# Minibinder design against the ComEA family DNA-binding protein of Candidatus Cyanaurora vandensis

Target sequence: QHKKHVTIHHKHRRPALGDAPTVRSAPLKPDAPKTVKSSTVVVDLNRATATELQQVKGIGKATADKIMAGRPYTAPTELVTKKVMSQKQFDKYKAQFTVTQ

Starting binder sequence: PSAEEILVDILTRIRREGSAGPEESEDDIDIRNNADNAIVSAREGLAGNPAAYNRALDHLDDLEEAAKRRRYLRRLVRRARRILREAGEALASQ

All structures and binding effects described here were computed, not measured.

Variant 1. The binder with Ile29 to Phe was a weaker predicted hit than the starting design, which remained the template (the best design so far). In the binder's second helix, Ile29 had rested against target Met85. The larger ring also reached target Val84 and Ser86, while binder His59 gained contact with target Ile59 and binder Asp62 a hydrogen bond to target Tyr93. These added contacts did not explain the decline.

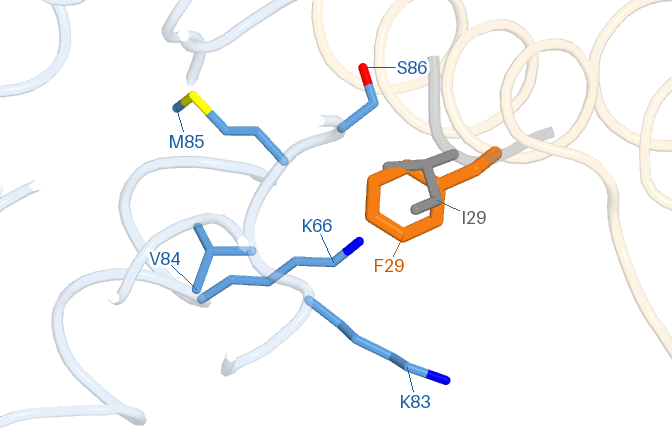
Ile29 to Phe near target Val84, Met85 and Ser86, with the old side chain gray, the new one orange and target residues blue. Dashes in these pictures mark polar contacts in a single prediction; the discussion ignores those that don't recur across predictions.

Variant 2. Asn34 to Tyr and Asp36 to Met were evaluated together, and this binder was predicted to bind far more weakly than the template. On helix 2, Asn34 had grazed target Gly58 and Asp36 had lain against target Ala62. The variant could not be placed reliably on the target. Either larger side chain may have crowded the interface, but their effects could not be separated.

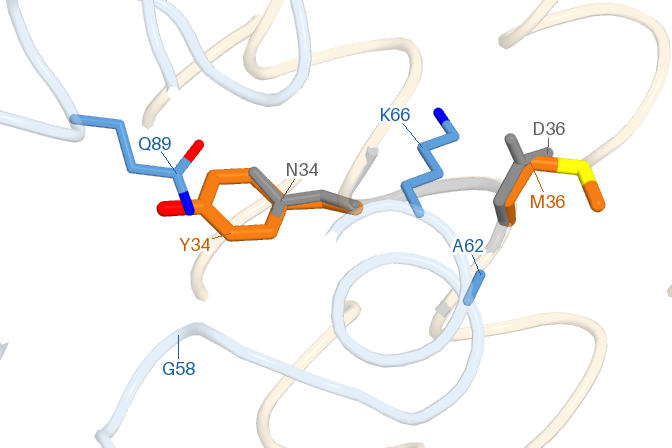
Asn34 to Tyr and Asp36 to Met laid onto the template's pose, near target Gly58, Ala62, Lys66 and Gln89.

Variant 3. Once Asp27 was changed to Glu, the modelled interaction with the target was undermined. Asp27, on helix 2, had formed a salt bridge with target Lys88, whereas Glu27 held no consistent contact. The charge was the same, so the extra methylene probably left the carboxylate poorly positioned.

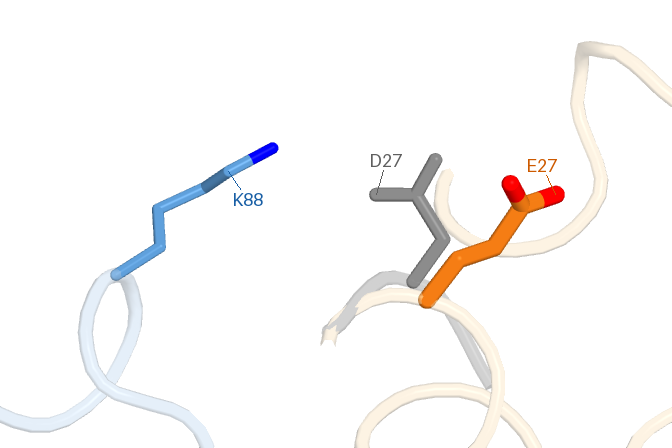
Asp27 to Glu near target Lys88.

Variant 4. The binder with Asp30 to Glu and Arg32 to Tyr, both on helix 2, was a weaker predicted hit than the template. Glu30 kept the hydrogen bond to target Ser86 and added packing against it. Tyr32 removed a positive charge near target Lys66 and leaned on target Ala62. However, binder Glu26 and Asn37 lost their hydrogen bonds to the backbone of target Gln87 and Thr63, respectively. The pair may have shifted the helix enough to outweigh any local gain.

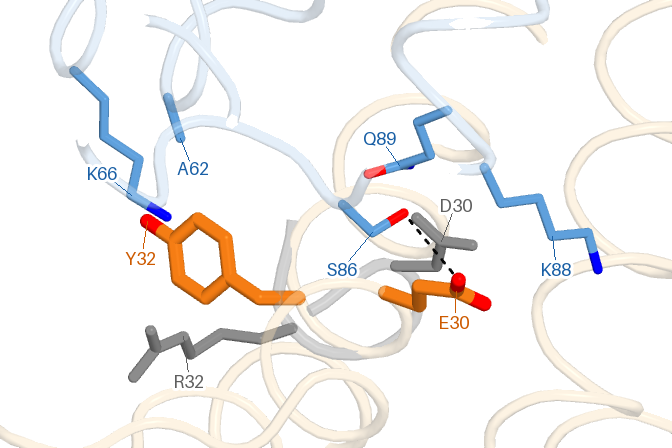
Asp30 to Glu and Arg32 to Tyr near target Ala62, Lys66 and Ser86.

Variant 5. With Glu26 to Gly, the binder was expected to bind far more strongly than the template, and it became the new template. Near the start of helix 2, Glu26 had contacted target Ser86 and Gln87 and hydrogen-bonded to the Gln87 backbone. Gly26 only brushed Ser86. A loss of contacts does not itself explain such a gain, but removing the side chain may have let the helix settle better against this target loop.

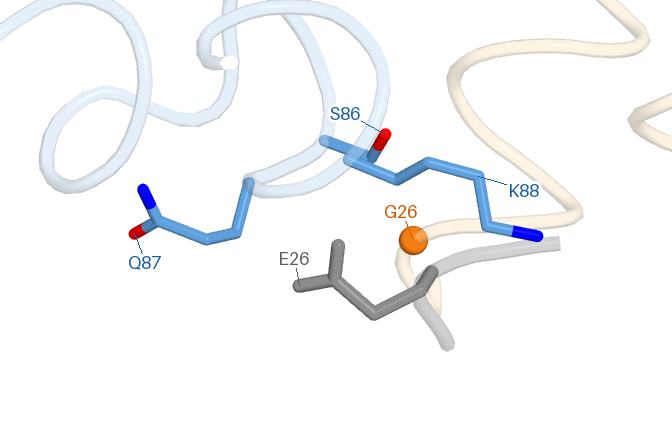
Glu26 to Gly near target Ser86, Gln87 and Lys88.

Variant 6. Once Glu24 to Asn and Asn34 to Phe were made, the predicted interaction was strengthened, and both were carried forward. Glu24, in the loop before helix 2, had only marginal contact with target Lys83, and Asn24 had no stable partner in this model. Phe34 replaced a hydrogen bond to target Gln89, present in the current template, with packing against that residue. Binder His59 lost its contact with target Gly58. The ring's broad surface was a plausible source of the gain, although neither substitution was tested alone.

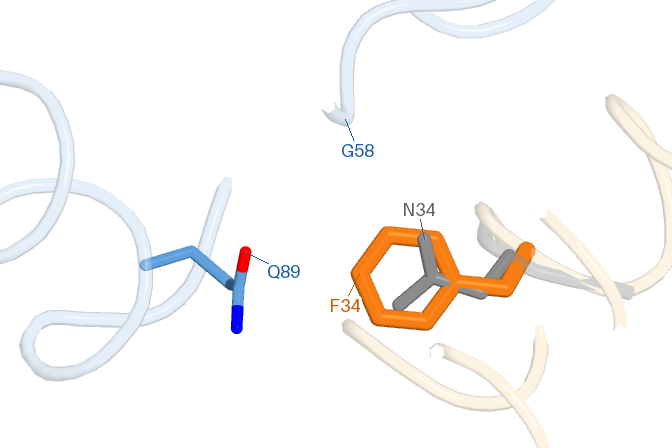
Asn34 to Phe near target Gly58 and Gln89.

Variant 7. The binder with Ile29 to Val and Glu65 to Val was a far weaker predicted hit than the template. Ile29 had by now lain against both target Lys83 and Met85, and the shorter Val reached only Met85. On helix 3, Val65 gave up the salt bridge from Glu65 to target Lys88 and found no lasting replacement. Either loss, or both, could have caused the drop.

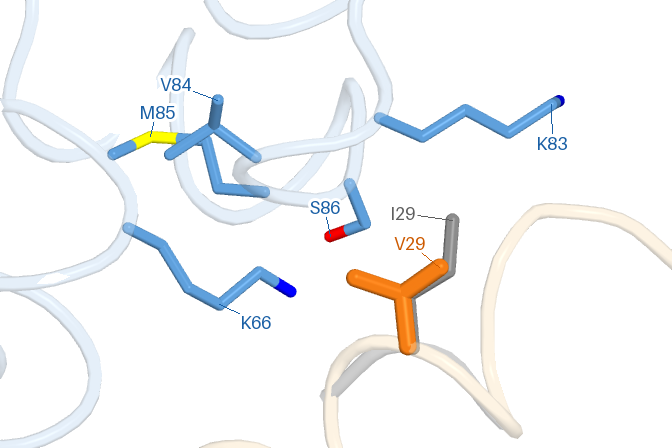
Ile29 to Val near target Lys83, Val84 and Met85.

Variant 8. Asp62 to Val was evaluated, and this binder was predicted to bind about as strongly as the template, which was kept. On helix 3, Asp62 had skimmed target Gly58, and Val62 made similarly faint contact with target Gln89. The position seemed too peripheral for the change from acidic to hydrophobic to matter.

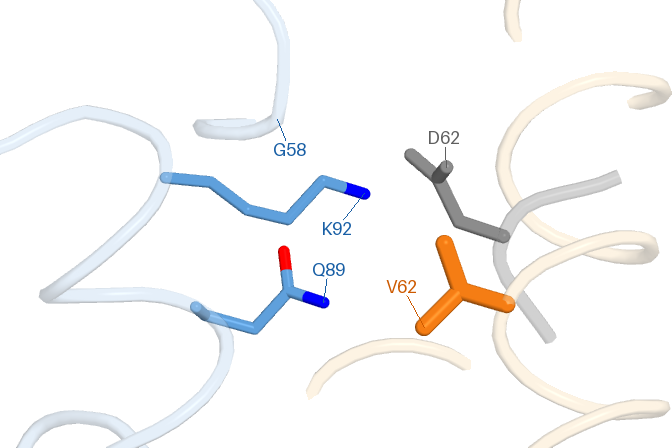
Asp62 to Val near target Gly58, Gln89 and Lys92.

Variant 9. Once Asp58 was changed to Glu, the computed interaction was essentially preserved, and the template stayed as it was. The salt bridge from this helix 3 position to target Lys57 dwindled to a light touch. As at position 27, the longer acid failed to reproduce the pairing, but this bridge apparently contributed little.

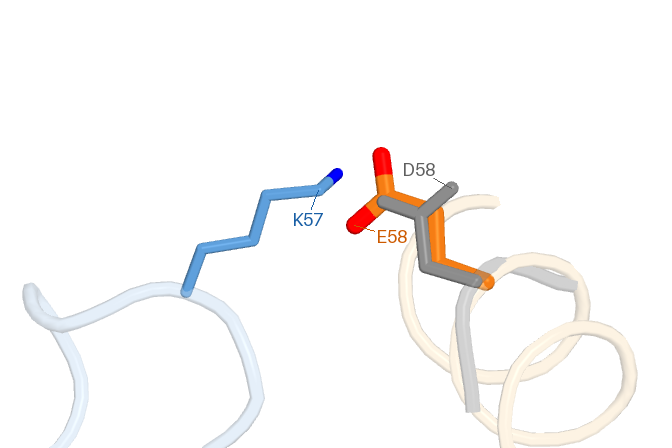
Asp58 to Glu near target Lys57.

Variant 10. The binder with His59 to Leu was a far weaker predicted hit than the template. His59, on helix 3, had only lightly touched target Ile59 and Gly60, and Leu59 made no persistent contact. So small a loss did not account for the size of the effect. The flat, polar ring may have suited the space beside this loop better than a branched hydrocarbon.

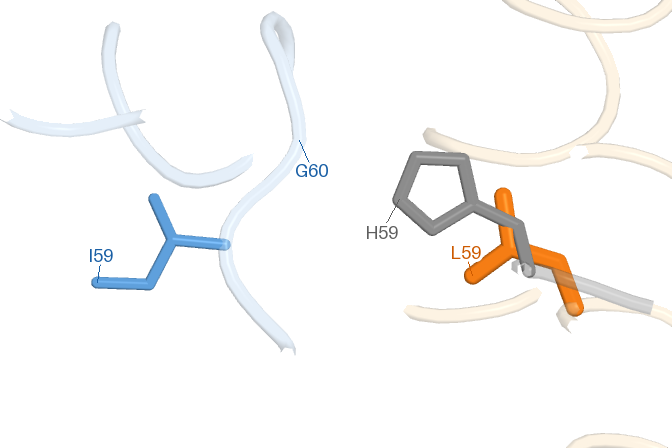
Binder His59 to Leu near target Ile59 and Gly60.

Variant 11. With Asp30 to His, the binder was expected to bind far more weakly than the template. Asp30 had hydrogen-bonded to target Ser86, and the variant yielded no dependable binding arrangement. A bulkier, mostly neutral ring was probably a poor replacement for a compact carboxylate accepting a bond from the serine.

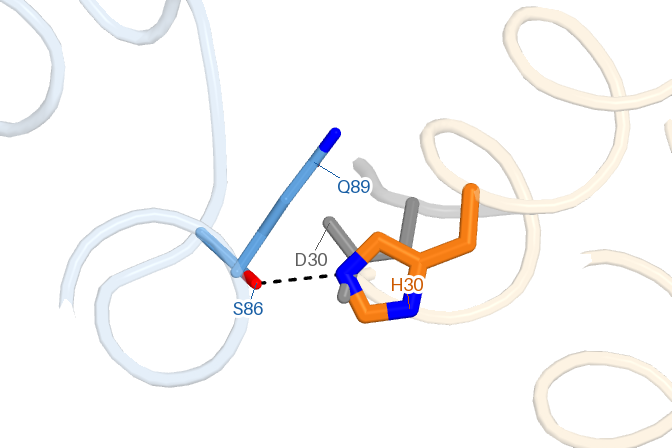
Asp30 to His near target Ser86 and Gln89.

Variant 12. Once Asn37 was changed to Asp, the predicted interaction was strengthened, and this variant became the template. Asn37, on helix 2, had sat against target Gly60 and hydrogen-bonded to the backbone of Ala62 and Thr63 and to the Thr63 side chain. Asp37 kept all of these and added a bond to the Gly60 backbone. These residues lead into a target helix, where exposed backbone NH groups and a partial positive charge likely favored a carboxylate over an amide. Binder Asp36 also gained a salt bridge with target Lys66, although binder Arg15 now lay near that same positive charge.

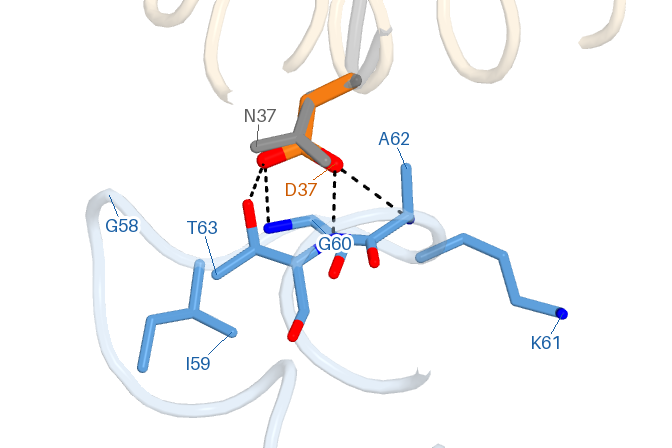
Asn37 to Asp near target Gly60, Lys61, Ala62 and Thr63.

Variant 13. The binder with Arg32 to Glu was a predicted hit comparable to the template and was not adopted. The charge reversal removed a likely repulsion from target Lys66, but Glu32 hardly reached the lysine. Binder Arg15 was no longer close to Lys66, and binder Asp36 lost its salt bridge with it. The favorable and unfavorable changes may have cancelled, or each may have been minor.

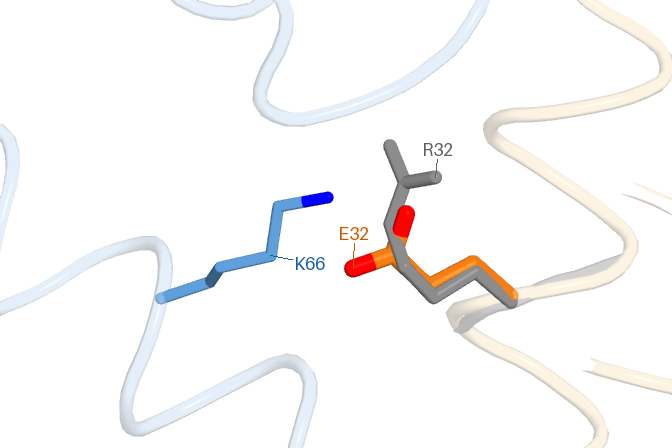
Arg32 to Glu near target Lys66.

Variant 14. Asn24 to Gln and Glu65 to Asn were evaluated together, and this binder was predicted to bind about as strongly as the template, which was retained. In the current template, Asn24 lay against target Lys83 and hydrogen-bonded to it, whereas Gln24 had no regular contact. Asn65 reduced the salt bridge with target Lys88 to a slight touch. Neither interaction appeared essential, which suggested that the drop in variant 7 came from Val29 or from valine in particular at position 65.

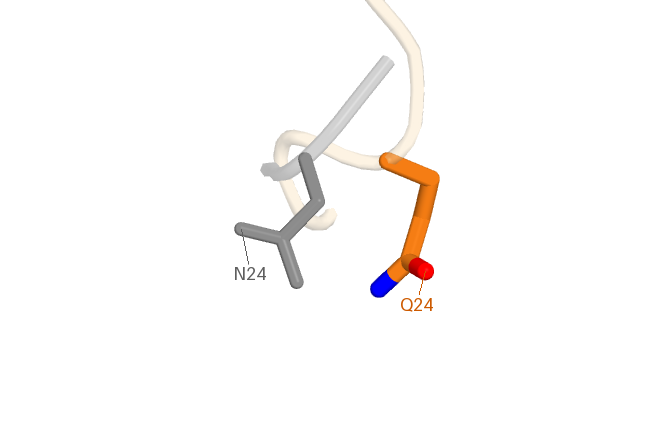
Asn24 to Gln, with the old binder laid onto the new pose and no target residue close enough to be drawn.

Variant 15. Once Asp37 was changed to Phe, the modelled interaction was severely undermined. Asp37 had bonded to target Gly60, Ala62 and Thr63, and without it no trustworthy pose emerged. A phenyl ring cannot take over those hydrogen bonds and was probably too large for a site that had accepted Asn and Asp.

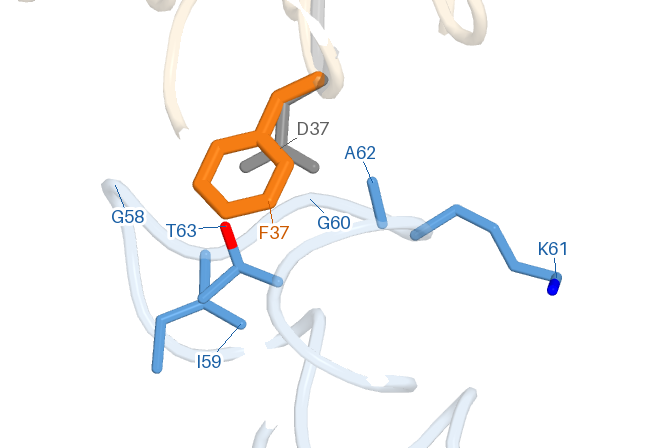
Asp37 to Phe laid onto the template's pose, near target Gly60, Ala62 and Thr63.

Variant 16. The binder with Asp36 to Trp was a far weaker predicted hit than the template. Trp36 traded the salt bridge with target Lys66 for contact with target Ala62, and binder Arg15 no longer neighbored Lys66. Variant 13 had lost the same bridge with no net penalty, so the bulk of the indole, or the removal of the acid altogether, may have mattered more.

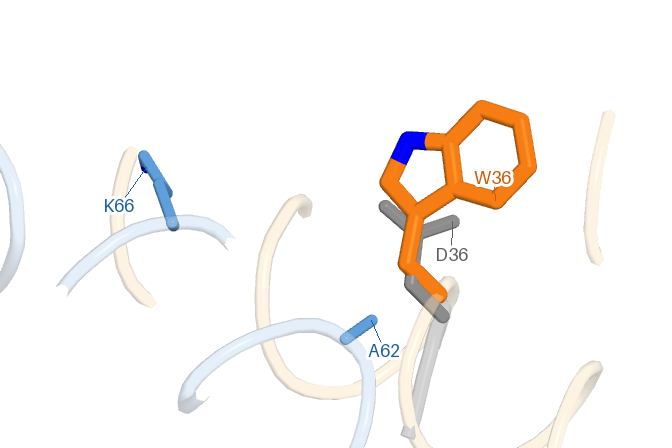
Asp36 to Trp near target Ala62 and Lys66.

The best design was variant 12, which carried Glu24 to Asn, Glu26 to Gly, Asn34 to Phe and Asn37 to Asp. It was predicted to bind far better than the starting design, with a confidently modelled interface.

Final binder sequence: PSAEEILVDILTRIRREGSAGPENSGDDIDIRNFADDAIVSAREGLAGNPAAYNRALDHLDDLEEAAKRRRYLRRLVRRARRILREAGEALASQ

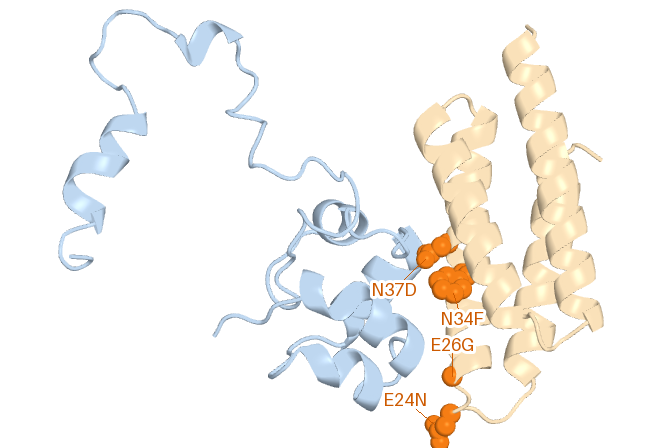
The final complex, with the target pale blue, the binder pale orange and side chains that differ from the start as orange spheres.

Overall, the predictions favored a binder whose second helix set short polar side chains against the target's backbone and hydroxyl groups. The preferred residues were Asp37 at target Gly60, Ala62 and Thr63, Asp30 at target Ser86, and Asp36 beside target Lys66. Binder Asn33, which was never varied, bonded to target Lys66 and the Val84 backbone. Nonpolar contact came from binder Ile29 against target Lys83 and Met85, Phe34 against target Gln89, and the unvaried Val40 against target Lys61. The models also preferred Gly over Glu at binder position 26, Asp over Glu at 27, and His over Leu at 59.

The changes to avoid were bulky rings at binder positions 30, 36 and 37, and probably a larger or smaller side chain at 29. Although the site was rich in lysine, charge matching alone was a poor guide, and binder positions 24, 32, 58, 62 and 65 each tolerated a substitution with little predicted effect.